The target is a site-specific integrase from Enterobacterales.

Target sequence: MNNPHLSMNITLVEQWLGLLVDLGRADATIKAYRRALAHYLHYCDEQSISPQAVRFEDFAGYIRPQLPGMKHPVASATLQLRISAIRLWYDFLHY

Starting binder sequence: MSREERRRRARRIYERLEREVDAGRPSLSLLIDIAVAILELKDDLPDLADEFERLFDRAWRAS

Here is the predicted structure of the unmutated complex.
Amino acid sequence: MNNPHLSMNITLVEQWLGLLVDLGRADATIKAYRRALAHYLHYCDEQSISPQAVRFEDFAGYIRPQLPGMKHPVASATLQLRISAIRLWYDFLHY
Amino acid sequence: MSREERRRRARRIYERLEREVDAGRPSLSLLIDIAVAILELKDDLPDLADEFERLFDRAWRAS
């Protein structure tokens, strides 16, 4: 049985990305955003976080391990892309 | 921009974000702004990046 919350949020991401395609965003950008949101949504699923009700402390927990100086740091460009994609997706959801 | 100008700009940003943390107004945007500052400073001004990292942790603990 697929997780219905994860499945629903994946569908919402694809709806958002479809809009970006219609607005003329580059294919590489769409692929990058899809990968970034997939990473975030899987984290939320693993942590039993509802992305549509994410709290400040939950979001901090997603960002903190990816910052420099941590055991498994993420490249700055990668983390900046993830942050941008997540923020834009939440902007879409408020419509 | 010179190193001194970048340092002054970063200090102004730090003070603004610190006021938001201390005012108890947590938001995803606040966390994002702190994280972005860390990422922008880590290579050139690592001492300031460390200050922003401590601010991130302080904001998280306050939530």

Every structure and outcome here is a computed prediction, and none has been measured in a laboratory.

What happens with valine in place of Leu31 and phenylalanine in place of Ala35, both in the binder's second helix?

Result: This candidate ranks far worse than the starting design, which remains the baseline. Leu31 rests against the target's Phe56, Phe59 and Ala60, while Ala35 only grazes its Ile63, Leu67 and Ile83. No reliable binding arrangement emerges. A bulky ring at 35 may crowd the interface, but the replacements cannot be judged separately.

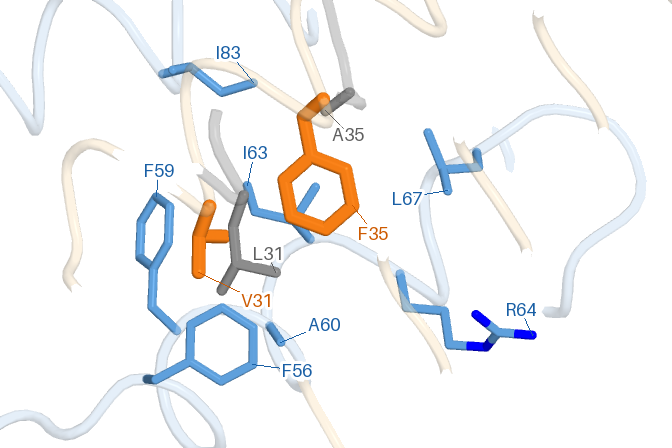
Binder replacements Val31 and Phe35 near the target's Phe56, Phe59 and Ile63, with old side chains gray, new ones orange and target residues blue. Dashes in these pictures mark polar contacts in a single prediction; the text counts only contacts that most of the models share.

How does the binder fare with aspartate in place of Glu53 and isoleucine in place of Phe56, in its third helix?

Result: Affinity is expected to fall sharply. Glu53 forms a salt bridge with the target's Arg64, and the binder's Phe56 lies against target Ala60, Ile63 and Arg64. Both new side chains have less reach, but the candidate's placement is too uncertain to show which matters.

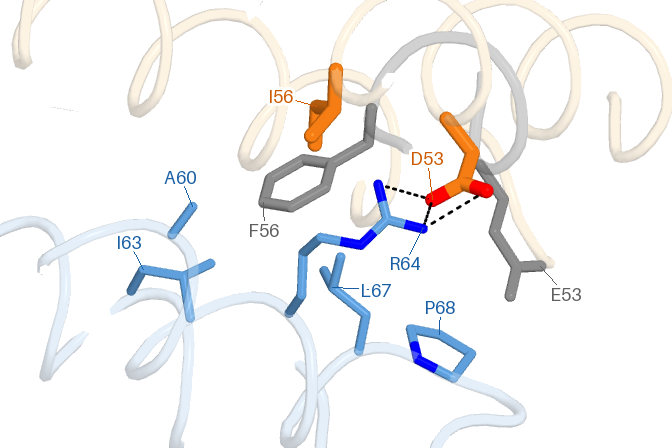
Binder replacements Asp53 and Ile56 with the target's Ala60, Ile63 and Arg64.

What about glutamate in place of Trp60, also in the binder's third helix?

Result: It ranks worse. Tryptophan covers the target's Glu57, Ala60, Gly61 and Arg64 and hydrogen-bonds to the Glu57 backbone. Glutamate still touches Ala60 and makes a salt bridge with Arg64, which apparently cannot repay the loss of a broad aromatic surface.

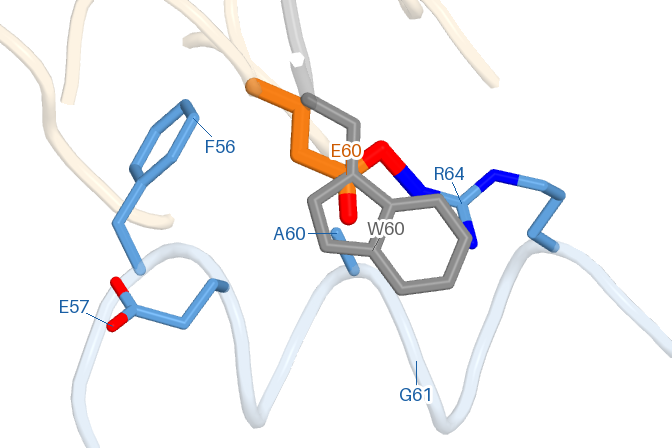
Glutamate replacing binder Trp60 near the target's Glu57, Ala60, Gly61 and Arg64.

What follows from aspartate in place of the binder's loop residue Pro26 and tyrosine in place of its Asp57?

Result: The pair is expected to reduce affinity greatly. In the baseline, Pro26 touches the target's Phe56 and Asp57 pairs with its Arg64. The candidate has no dependable docked structure, so losing either the nonpolar contact or the charge pair could be responsible.

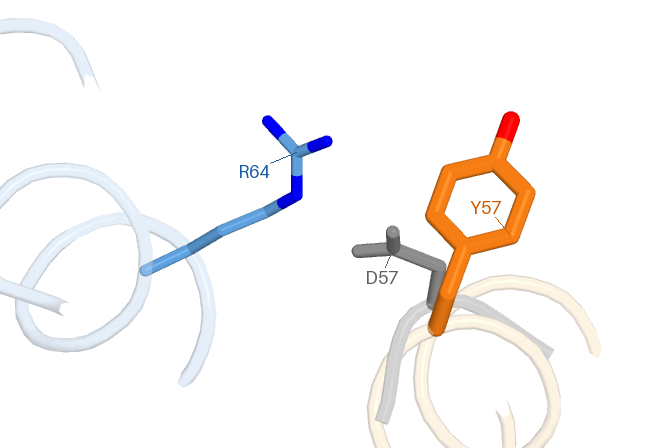
Tyrosine replacing binder Asp57 beside the target's Arg64.

How do alanine in place of Leu31 and methionine in place of Ile32 affect the binder?

Result: This candidate ranks better and becomes the baseline. Ala31 keeps contact with the target's Phe56 but gives up Phe59 and Ala60. Met32 retains isoleucine's contacts with target Phe59 and Ile83 and extends to Ile86 and Arg87. Nearby, the binder's Leu30 and Val36 settle against target Phe56 and Ile83, respectively. Methionine's flexible length may suit this patch, though this comparison cannot divide the credit.

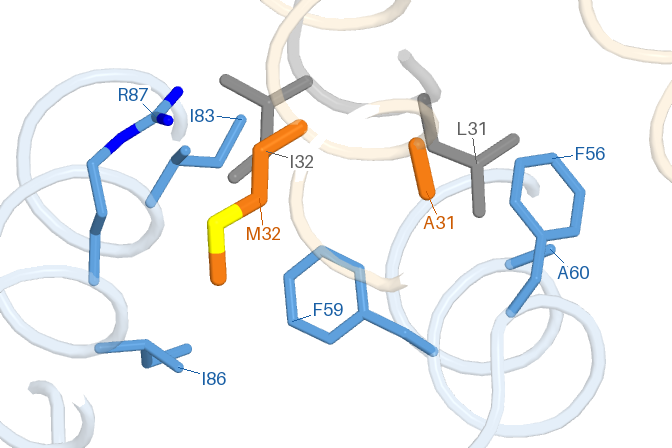
Binder replacements Ala31 and Met32 with the target's Phe56, Phe59, Ile83, Ile86 and Arg87.

What does arginine in place of the binder's Glu53 do?

Result: The ranking is essentially unchanged, and the baseline stays. The salt bridge to the target's Arg64 gives way to neighboring positive charges, while arginine touches target Met70 and the binder's Trp60 regains its backbone hydrogen bond. Either these gains compensate or that bridge contributes little.

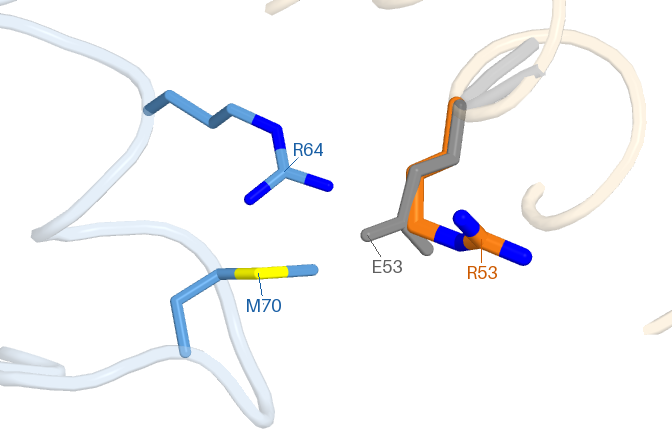
Arginine replacing binder Glu53 near the target's Arg64 and Met70.

What happens with glutamine in place of Leu30 and asparagine in place of Asp33, in the binder's second helix?

Result: Expected affinity drops. Polar Gln30 only brushes the target's Phe56, where leucine sat snugly. Neutral Asn33 hydrogen-bonds to the target's Arg87, where aspartate made a salt bridge. Either weakening could account for the decline.

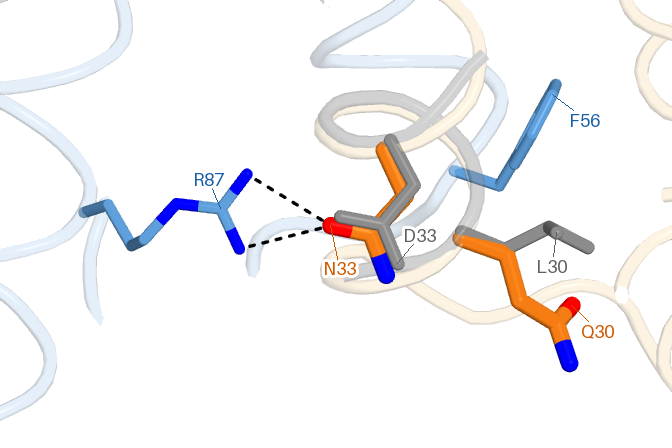
Binder replacements Gln30 and Asn33 with the target's Phe56 and Arg87.

And aspartate in place of Glu40, farther along that binder helix?

Result: It ranks level with the baseline and is not kept. Glutamate hardly reaches the target's Gln80, whereas aspartate hydrogen-bonds to it. Such a bond may be worth little because water offers similar partners.

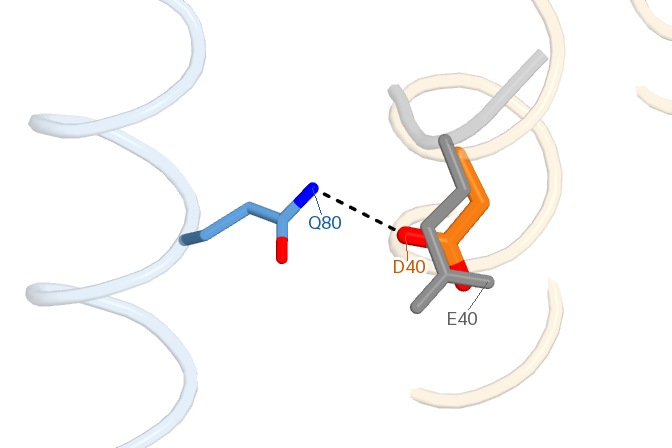
Aspartate replacing binder Glu40 beside the target's Gln80.

How does the binder respond to glutamate in place of Asp33 and lysine in place of Ala59?

Result: A large reduction in affinity is expected. Asp33 pairs with the target's Arg87, and Ala59, in the third helix, touches its Phe56. Neither new residue holds a lasting target contact. Keeping the negative charge at 33 does not preserve the bridge here, although lysine may be what disturbs the fit.

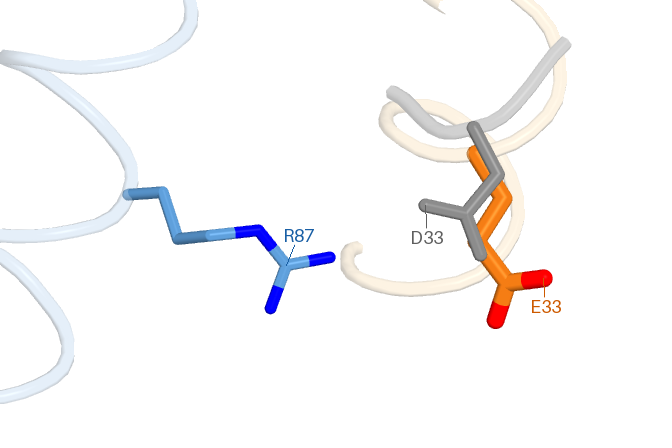
Glutamate replacing binder Asp33 near the target's Arg87.

What comes of leucine in place of both Ala59 and Ser63, near the binder's C-terminus?

Result: The candidate ranks far worse. Leu59 still touches the target's Phe56, and Leu63 adds that ring to serine's contact with target Glu57. However, the binder's Leu30 and Trp60 lose target Phe56, and Met32 loses target Ile86. The extra bulk seems to displace existing contacts.

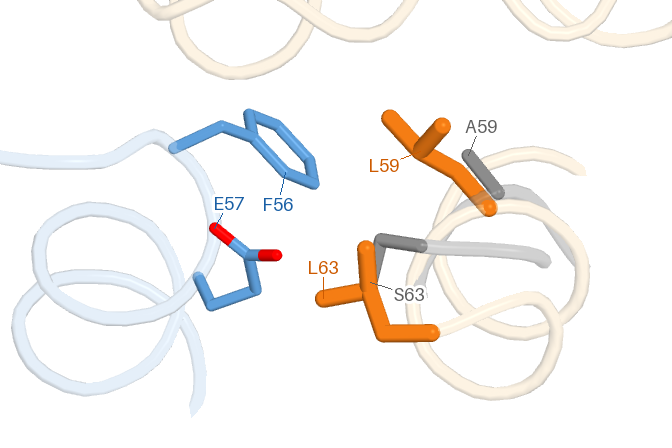
Binder replacements Leu59 and Leu63 near the target's Phe56 and Glu57, with the old binder laid onto the new pose.

What is the effect of proline in place of Leu39, in the binder's second helix?

Result: It is expected to reduce affinity. Leucine fits among the target's Leu67, Pro68, Ser76, Leu79 and Gln80, and proline no longer reaches Leu67 or Pro68. Binder Met32 also slips off target Ile83 and Ile86. Proline probably fills the site less well and may distort the helix.

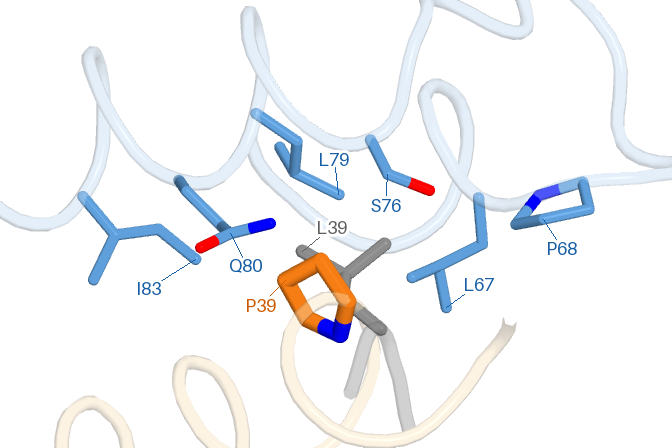
Proline replacing binder Leu39 among the target's Leu67, Pro68, Ser76, Leu79 and Gln80.

What if the binder has lysine in place of Leu30 and glutamate in place of Leu39?

Result: This pair ranks far below the baseline. Lys30 loses hold of the target's Phe56. Glu39 loses target Leu67 but keeps leucine's other neighbors and hydrogen-bonds to Ser76. Charges probably suit these largely nonpolar sites poorly, though each replacement's share is unknown.

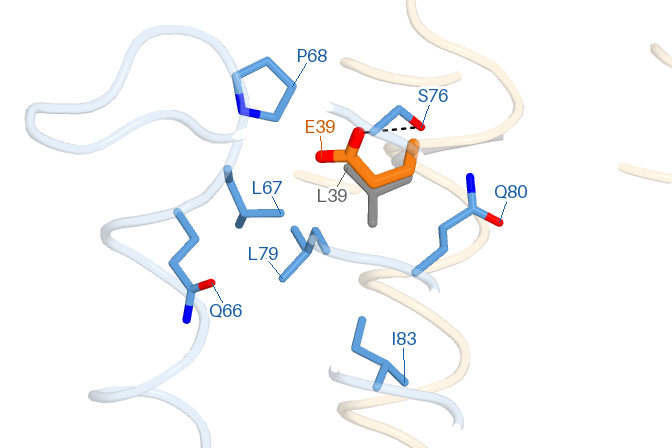
Glutamate replacing binder Leu39 near the target's Leu67, Pro68, Ser76 and Leu79.

What about alanine in place of Ser27, in the loop before the binder's second helix?

Result: Expected affinity holds steady, and serine stays. Both small residues only skim the target's Phe56, so the hydroxyl appears to matter little.

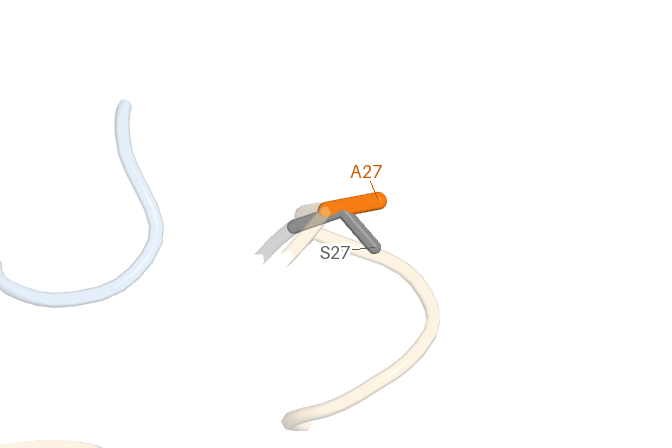
Alanine replacing binder Ser27, with no target residue close enough to be drawn.

How do glutamine in place of the binder's Met32 and tyrosine in place of its Ser63 fare?

Result: They rank much worse. Gln32 keeps the target's Phe59, Ile83 and Arg87, even hydrogen-bonding to the arginine, but loses Ile86. Tyr63 makes only glancing contact with target Glu57, which serine lay against. An amide in a greasy patch could be costly, as could the bulky terminal ring.

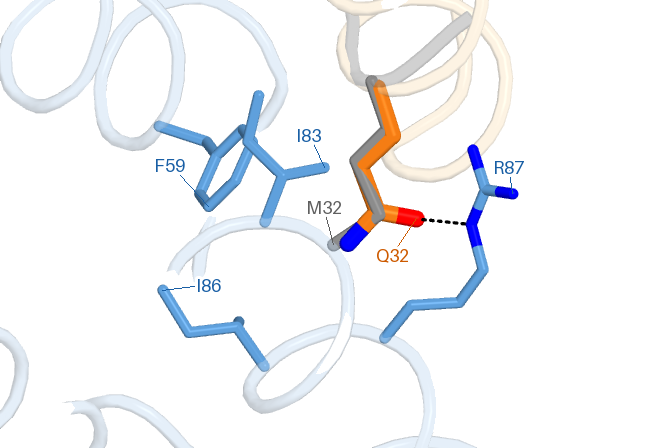
Glutamine replacing binder Met32 near the target's Phe59, Ile83, Ile86 and Arg87.

What does isoleucine in place of the binder's Leu30 do?

Result: The two designs rank about equally, so leucine remains. Isoleucine touches the target's Phe56 only lightly, suggesting that tight contact here is dispensable, at least with a nonpolar side chain.

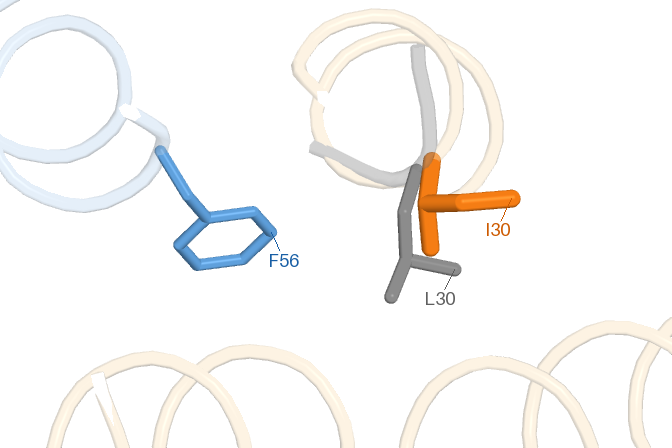
Isoleucine replacing binder Leu30 beside the target's Phe56.

What happens with tryptophan in place of Val36, in the binder's second helix?

Result: The replacement is expected to enhance affinity, and it joins the baseline. Valine touches the target's Ile83, while tryptophan spans both Ile83 and Gln80. Binder Glu40 also gains a hydrogen bond to Gln80. Since a similar bond from Asp40 made little difference, the ring's wider coverage is the likelier explanation.

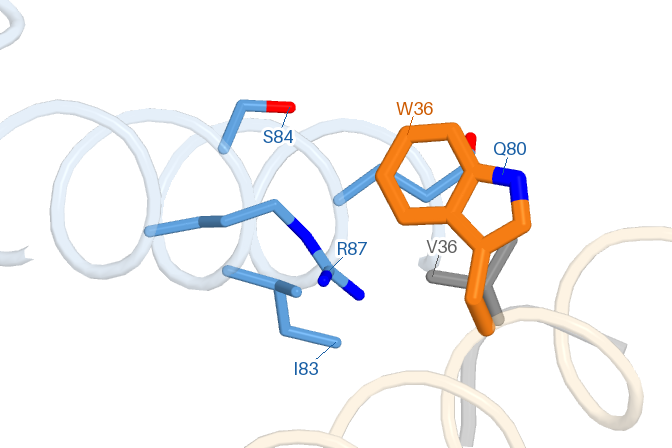
Tryptophan replacing binder Val36 near the target's Gln80, Ile83, Ser84 and Arg87.

How does the binder fare with isoleucine in place of Met32, restoring the starting residue?

Result: It ranks worse, and methionine stays. Isoleucine keeps the target's Phe59, Ile83 and Arg87 but falls short of Ile86. Made alone, this replacement shows that methionine helps in the present baseline, plausibly through its longer nonpolar reach.

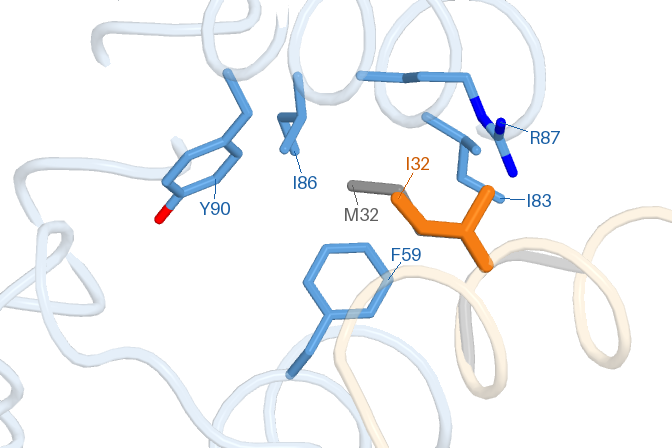
Isoleucine replacing binder Met32 near the target's Phe59, Ile83, Ile86 and Arg87.

The best design overall carries Ala31, Met32 and Trp36. It ranks far better than the start, and its interface is predicted with confidence.

Final binder sequence: MSREERRRRARRIYERLEREVDAGRPSLSLAMDIAWAILELKDDLPDLADEFERLFDRAWRAS

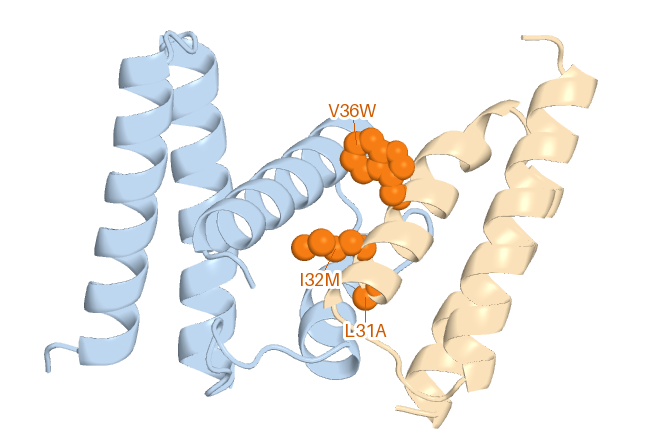
The whole final complex, with the target pale blue, the binder pale orange and side chains that differ from the start as orange spheres.

The predictions favor a binder whose second helix covers the target's nonpolar surface: a long, flexible hydrophobic side chain at 32 reaching target Phe59, Ile83 and Ile86, a broad ring at 36 over Gln80 and Ile83, and leucine at 39 between Leu67 and Leu79. In the binder's third helix, they favor tryptophan at 60, lying across target Glu57 to Arg64.

The best design also surrounds the target's Phe56 with nonpolar residues, including Leu30 and the small Ala31 and Ala59, and pairs binder Asp33 and Asp57 with target Arg87 and Arg64. These choices are less certain, since most were tested only in combination. Binder positions 27, 40 and 53 tolerate the single replacements tried.

The predictions argue against proline at binder position 39, against trading nonpolar coverage for charges or amides, and, more tentatively, against extra bulk at 35, 59 and 63. On this target, a new hydrogen bond or salt bridge is not expected to make up for lost hydrophobic fit.